# Nanobody mutants against a Mortierellaceae thioredoxin domain-containing protein

The target was a thioredoxin domain-containing protein from the fungal family Mortierellaceae, possibly a single domain of a longer chain. The site comprised helical residues including F11, I15, G66 and A67, the loop from G68 to P73, and strand residues including M76, Y78, V83 and W86. The binder was a 123-residue nanobody that engaged this surface through CDR3, with further contacts from CDR1, CDR2 and the framework.

Target sequence: MVRDIKSLTEFQTLIASGRKIVVHFQKSLAEPCLRFVPKFEAFSQDHEGIEFVAVDIELLPEVARGAGIEAIPTVMAYDGKRVVHWHVGGGVDDLQYLIERFD

Starting nanobody: QVQLQESGGGLVQAGSSLRLACAATGSIISDFDFGWYRQAPGKQRGMVAIIYVSGSTNYADSVKGRFTISRDNAKNTVYLQMNSLKPEDTATYYCHALDQDVSSPGLLGGMYWGQGTQVTVSS

Here is the predicted structure of the unmutated complex.
């Protein structure tokens, strides 16, 4: 299940938690994100130990700016209060590679 | 605050070489992952090459064997050596840095981008 982030405070609290988190930075109506969203949701259901979240960069521009997002889709992986991996662009193979980088 | 400045782009003939440089200021870059990304008009920005803090590298399939990413920590500079250039390599090339520590500027993990340098390869 992918959690939709609703505020900067919610996002900051989540990444400070120390959990394994995968974030999809998106624009919900952009074609590359529309193609990726169902793949991301399906992927989330197979990886229970990881928190999967979405950030709409138009609704939360301050989160996008703080993370330095200039291209969509972008996926970032947080583990232990660190960004451990990322991918600019959408793809299941790239997402699998990113998940495999968690230690 | 980290600032990235690309240089070395230009117009070249197919088969030529170029070397891009990305000079970083405002922080010590030895703790950052760096990458080169490119974007042609109407296309998504895509990964070209990444050099991780560990020193390991990753390349897009379309550039393997032709491009080499390297880092000179003493100069706070990352390079992309581009050999055997093809018209398909024509794009704006962006330097990218990632500060993995979420307590850095931005508090969310710091992706930093340069303004881009144009590479145009004519046939």
């Amino acid at each position: 299940m992918v959690r939709d982030i609703k505020s900067l405070t919610e996002f900051q609290t989540l990444i400070a938690s120390g959990r394994k988190i995968v974030v999809h930075f998106q624009k919900s109506l952009a074609e590359p994100c529309l193609r990726f969203v169902p793949k991301f949701e399906a992927f989330s259901q197979d990886h229970e130990g990881i928190e999967f979240v979405a950030v709409d960069i138009e609704l939360l521009p301050e989160v996008a700016r703080g993370a330095g997002i200039e291209a969509i889709p972008t996926v970032m992986a947080y583990d232990g209060k660190r960004v451990v991996h990322w991918h600019v662009g959408g793809g299941v193979d790239d997402l699998q590679y990113l998940i495999e980088r968690f230690d | 605050q980290v600032q990235l400045q690309e240089s070395g782009g230009g117009l070249v003939q197919a088969g030529s070489s170029l070397r891009l440089a990305c000079a970083a200021t405002g922080s010590i870059i030895s703790d950052f992952d760096f990458g080169w990304y490119r974007q042609a008009p109407g296309k998504q920005r895509g990964m070209v090459a990444i050099i991780y803090v560990s020193g390991s590298t990753n390349y897009a399939d379309s550039v393997k064997g032709r491009f080499t990413i390297s880092r000179d920590n003493a100069k706070n500079t990352v390079y992309l050596q581009m050999n055997s250039l093809k018209p398909e390599d024509t794009a704006t090339y962006y330097c990218h840095a990632l500060d993995q520590d979420v307590s850095s500027p931005g508090l969310l993990g710091g992706m930093y981008w340069g303004q881009g340098t144009q590479v145009t390869v004519s046939s």

All structures and binding effects described here were inferred by computation, not observed. Numbering runs sequentially along each chain rather than following an antibody scheme. Mutations always refer to the binder, and each mutant was built on and compared with the working design, the best obtained up to that point.

## The CDR3 loop and CDR2 position 58

The first mutant carried G109->K, at a CDR3 glycine that grazed target G66, A67 and V83. The mutation was predicted to be damaging, and no reliable binding pose emerged. A long, charged side chain probably fitted poorly against this close, nonpolar surface.

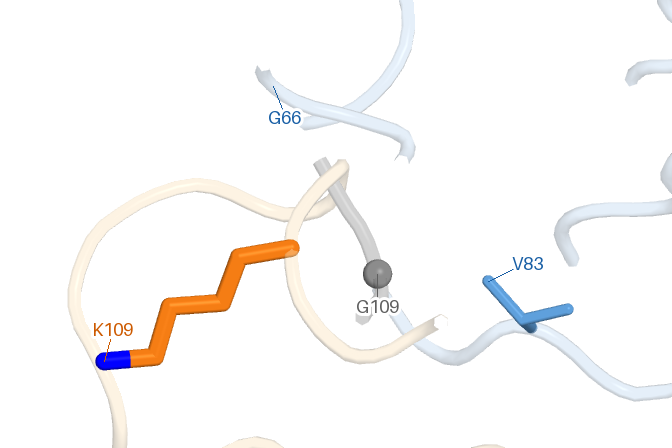
G109->K near target G66 and V83, with the old side chain gray, the new one orange and target residues blue, as in all close-ups. The close-ups each come from a single predicted structure, whose polar contacts are dashed; the description keeps to bonds found in a majority of the models.

G109->E was combined with N58->T, at a CDR2 residue with no persistent target contact. The pair was computed to be unfavorable, and the binder's placement was again uncertain. The shared change at 109 suggested a problem of space rather than sign of charge, although N58->T could not be excluded.

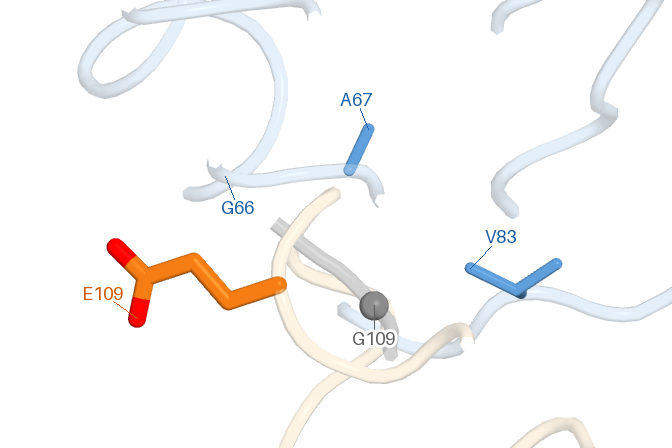
G109->E beside target G66, A67 and V83.

L98->Y and L107->Y replaced two CDR3 leucines, the first resting against target V83 and W86, the second skimming I15. Together they were predicted to impair binding, leaving no dependable model of the complex. Either rigid ring might have been difficult to accommodate.

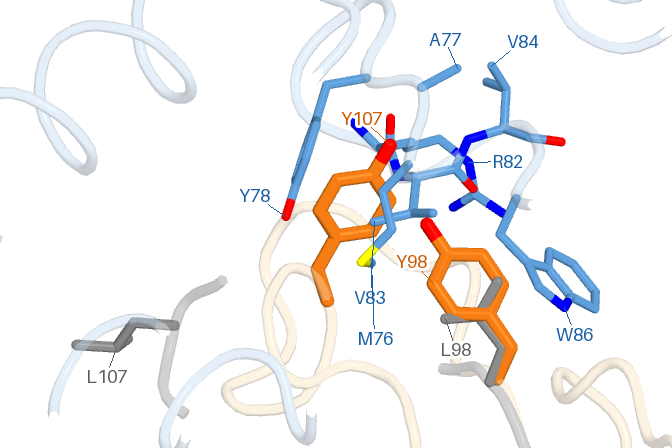
L98->Y and L107->Y with target residues including M76, Y78, V83 and W86.

N58->Y and G109->W placed aromatics at the noncontacting CDR2 position and at the glycine beside target G66, A67 and V83. The modelled interface deteriorated, and the pose could not be established. Crowding at 109 was again plausible, though not isolated. The starting nanobody remained the working design.

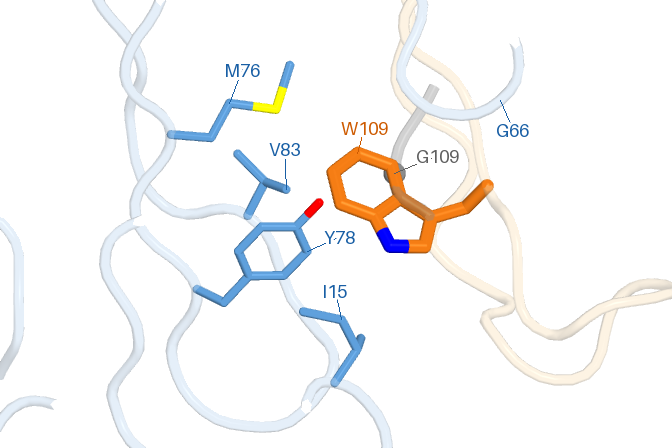
G109->W among target I15, G66, M76, Y78 and V83.

P105->V and L107->G altered a proline without lasting target contacts and the leucine at the edge of target I15. This mutant was predicted to be strongly advantageous and became the working design. The contacts did not explain the gain: V105 stayed off the target, G107 only brushed I15, and target W86 lost its hydrogen bond with binder Y37 and its packing with I50. Removing a proline and adding a glycine may have let CDR3 settle more comfortably, but neither could be credited alone.

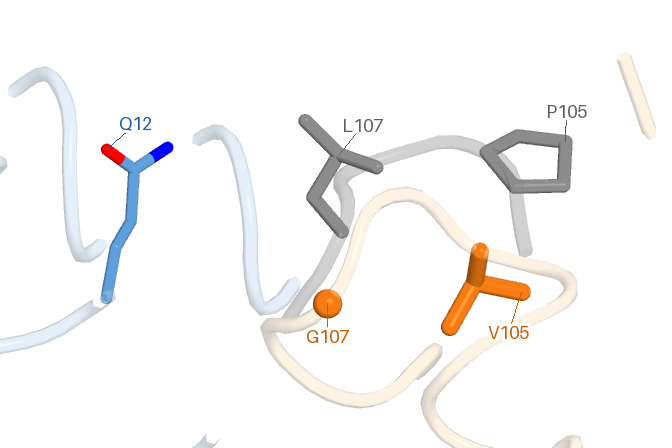
L107->G and P105->V near target Q12.

## The target strands and adjoining helices

M111->Q changed a CDR3 methionine that lay against target G68, T74, M76, W86 and V88 and shared a backbone hydrogen bond with A67. It was computed to be highly unfavorable. Glutamine retained only the G68 and M76 contacts and lost the hydrogen bond. Although similar in length to methionine, it has a polar amide that probably suited this largely hydrophobic pocket poorly.

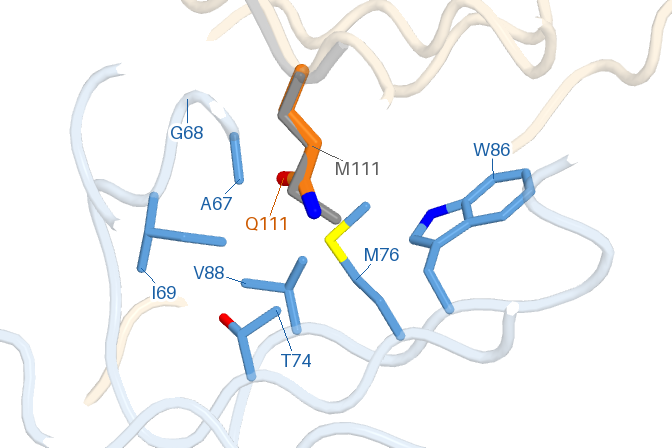
M111->Q amid target A67, G68, T74, M76, W86 and V88.

With L98->M, at the leucine contacting target V83 and W86, the modelled interface improved, and the mutation was carried forward. Methionine kept both contacts and added target M76, although binder Y52 lost its packing against W86. The unbranched, flexible chain apparently reached further into the nonpolar patch.

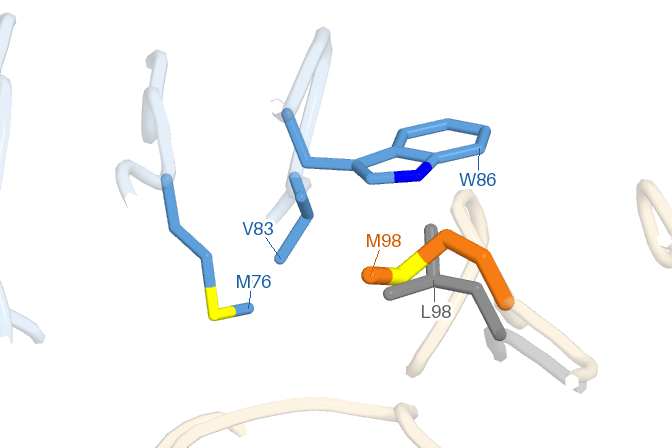
L98->M beside target M76, V83 and W86.

L108->I concerned a leucine that contacted target F11, Q12, V63, G66 and A67 and hydrogen-bonded to Y78 through its backbone. The mutation was predicted to be tolerated, without clear gain, and was not adopted at this stage. Isoleucine preserved everything except the A67 contact, suggesting that either isomer could occupy the space between the helices.

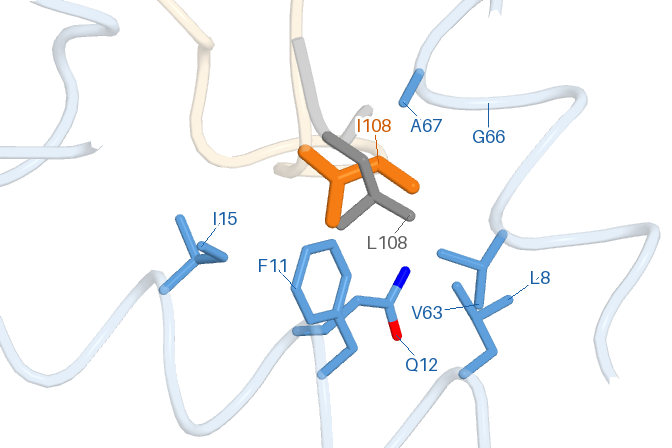
L108->I among target residues including F11, Q12, V63, G66 and A67.

The same L108->I mutation was then paired with Q100->S, at a glutamine that lay against target V83 and bonded to it backbone to backbone. The combination was predicted to improve binding, and both mutations entered the working design. Serine kept these interactions and added a side-chain hydrogen bond to the V83 backbone, while I108 touched A67 instead of V63. Binder Y37 and Y52 regained their interactions with target W86. Because L108->I alone had been neutral, the serine was the likelier source of the gain, its short side chain holding a hydroxyl close to the strand edge.

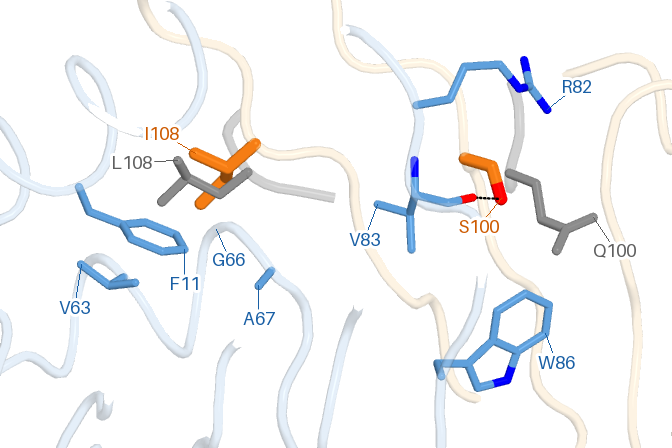
L108->I and Q100->S with target residues including F11, A67, R82 and V83.

S100->V replaced that serine, with its hydrogen bonds to target V83, and was computed to be unfavorable. Valine kept the backbone pairing and gained contact with target R82, but the side-chain hydrogen bond disappeared, as did binder Y52's contact with W86. Added nonpolar contact seemingly could not substitute for the hydroxyl.

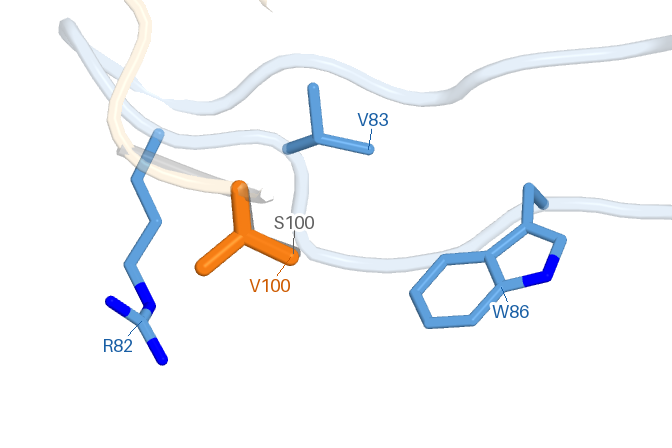
S100->V next to target R82, V83 and W86.

## The interface rim and central pocket

S103->K and G107->L changed residues in marginal contact with target K81 and I15, respectively. The mutant was predicted to be damaging. K103 made no sustained contact, L107 only grazed target Q12, and binder Y52 no longer packed against W86. Repulsion from K81 or loss of glycine's backbone freedom could have been responsible.

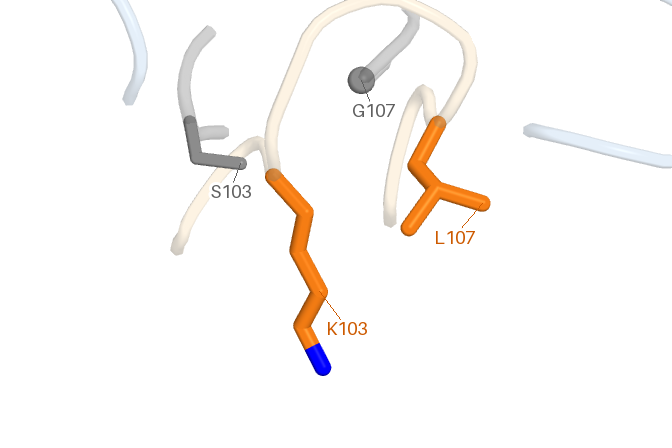
G107->L and S103->K, with no target residue near enough to be drawn.

M111->S shortened the methionine in the pocket lined by target G68, T74, M76, W86 and V88. The modelled interface deteriorated sharply. Serine kept the backbone hydrogen bond to A67 but packed only against G68. This indicated that the backbone bond was insufficient without a side chain to fill the pocket.

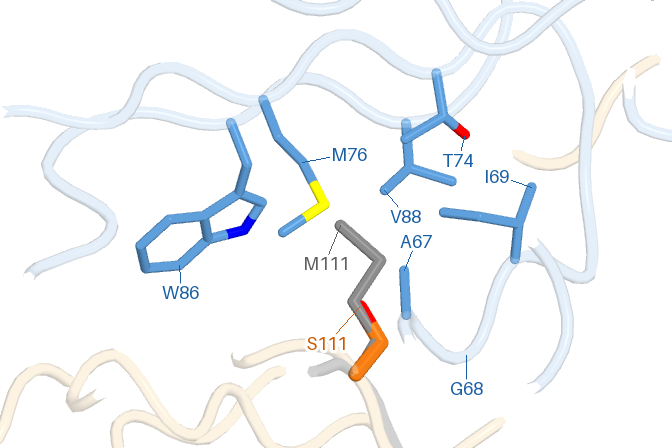
M111->S amid target A67, G68, T74, M76, W86 and V88.

S100->L and M111->W enlarged both the serine bonded to target V83 and the pocket methionine. They were predicted to impair binding severely, and no trustworthy pose was obtained. Tryptophan may have overfilled the pocket, and leucine lacked the serine hydroxyl, but their effects were not separable.

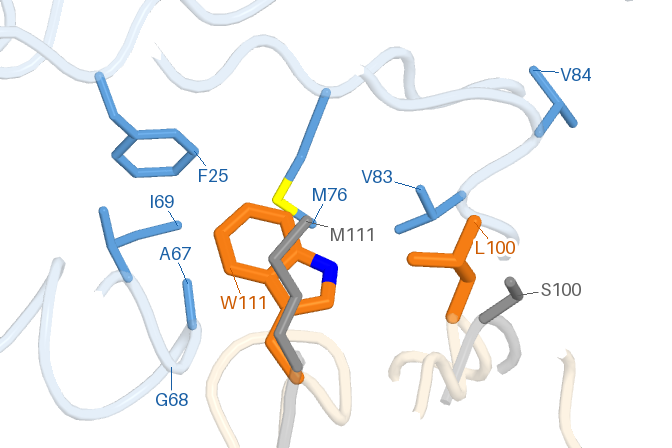
M111->W and S100->L with target residues including A67, I69, M76 and V83.

Y52->M, at the CDR2 tyrosine against target W86, was combined with S103->T, on the fringe of K81. The pair was predicted to be tolerated, and the working design was unchanged. M52 maintained the W86 contact and T103 packed against K81, suggesting that an aromatic ring was not essential at 52.

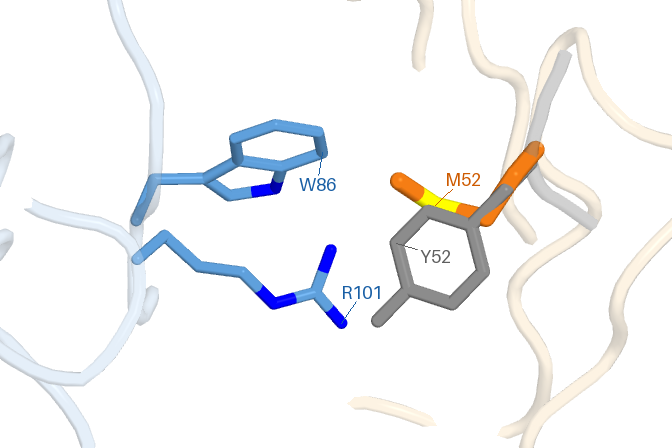
Y52->M with target W86 and R101.

## CDR3 along the helices and the K81–V83 segment

I108->W and G109->N changed the isoleucine contacting target F11, Q12, G66 and A67 and the glycine grazing G66 and A67. The result was computed to be highly unfavorable. N109 remained in light contact, while W108 spread onto target L8, I15 and V63 but lost the backbone hydrogen bond to Y78. The hydrogen bonds from binder G106 to Q12 and from the S100 side chain to V83 also disappeared, along with Y52's packing against W86. The added bulk may have displaced the loop, so that broader contact came at the expense of fit.

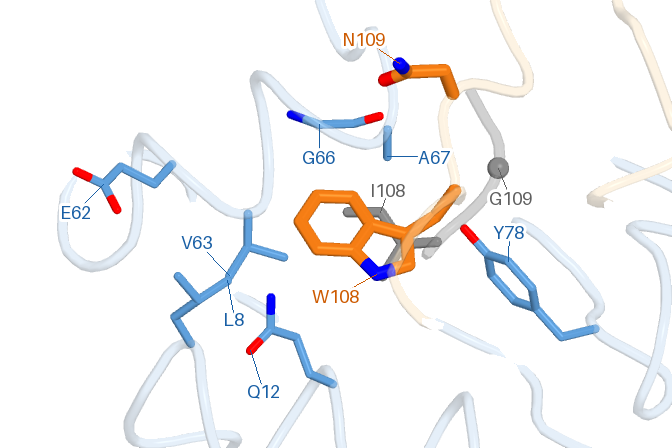
I108->W and G109->N among target residues including L8, Q12, V63, A67 and Y78.

S100->I with G109->N, at the serine bonded to target V83 and the glycine beside G66 and A67, was predicted to be very damaging. The binder could not be placed with confidence. N109 had permitted a pose in the preceding mutant, which cast some suspicion on the isoleucine without isolating it.

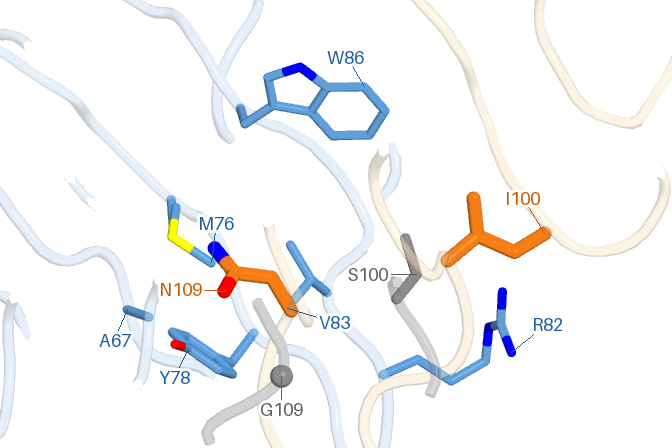
S100->I and G109->N with target residues including A67, Y78, R82 and V83.

V102->A trimmed a valine that touched target I15, Y78 and K81, and M111->H replaced the methionine reaching T74, M76, W86 and V88. The mutant was predicted to impair binding. Both positions kept their backbone hydrogen bonds, but A102 lost I15 and H111 lost T74 and V88. Nearby, binder M98 lost target M76, the S100 side chain bonded to R82 instead of V83, and S103 and I108 gained packing against K81 and I15, respectively. Poorer hydrophobic filling at either mutated position could have accounted for the decline.

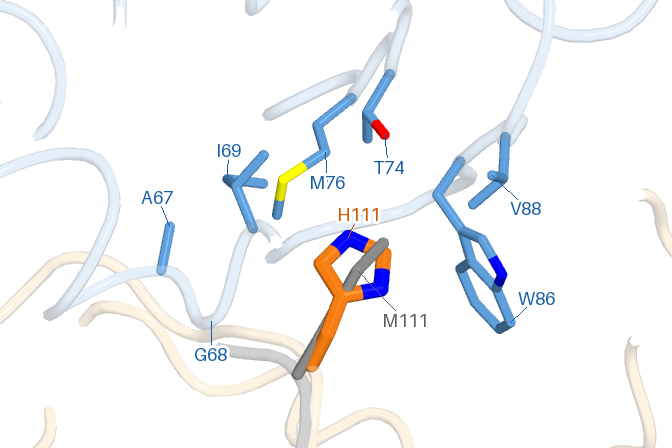
M111->H amid target A67, G68, T74, M76, W86 and V88.

S103->E, at the serine lightly touching target K81, was computed to be neutral and was not retained. Glutamate formed a salt bridge with K81, while binder G106 lost its backbone hydrogen bond to Q12. A salt bridge at the rim probably offered little once competition from water was taken into account.

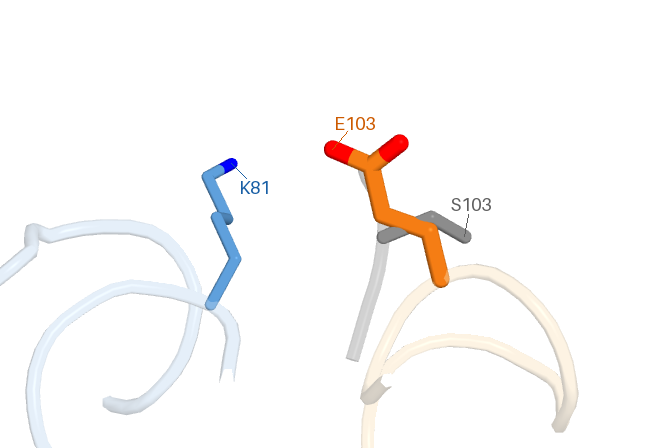
S103->E beside target K81.

## Requirements of the site

The best design carried L98->M, Q100->S, P105->V, L107->G and L108->I. It was predicted to bind far better than the starting nanobody, with a confidently modelled interface.

Final nanobody: QVQLQESGGGLVQAGSSLRLACAATGSIISDFDFGWYRQAPGKQRGMVAIIYVSGSTNYADSVKGRFTISRDNAKNTVYLQMNSLKPEDTATYYCHAMDSDVSSVGGIGGMYWGQGTQVTVSS

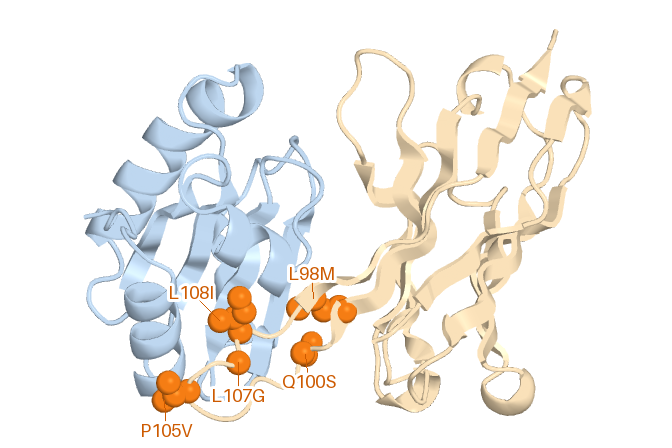
The final complex, with the target pale blue, the binder pale orange and side chains that differ from the start shown as orange spheres.

The predictions favored a hydrophobic center, with flexible methionines at binder 111 and 98 against target M76 and W86. Around it, they favored serine at 100, bonded to the V83 backbone, and leucine or isoleucine at 108, between the helices. V102 was retained against I15, Y78 and K81, and V105 with G107 was preferred as a pair, perhaps for loop shape. Framework Y37, Q44, R45 and W113 contacted the target's E70–I72 segment, W86 and V88, but were never varied. Positions 52 and 103 appeared more permissive.

The models argued against short or polar residues at 111 and nonpolar replacements for S100. Every mutant with tryptophan at 108 or 111, or with a side chain at 109, was also disfavored, although most carried a second mutation. Overall, the predictions favored close nonpolar fit and intact hydrogen bonds along CDR3 over added bulk or charge at the rim.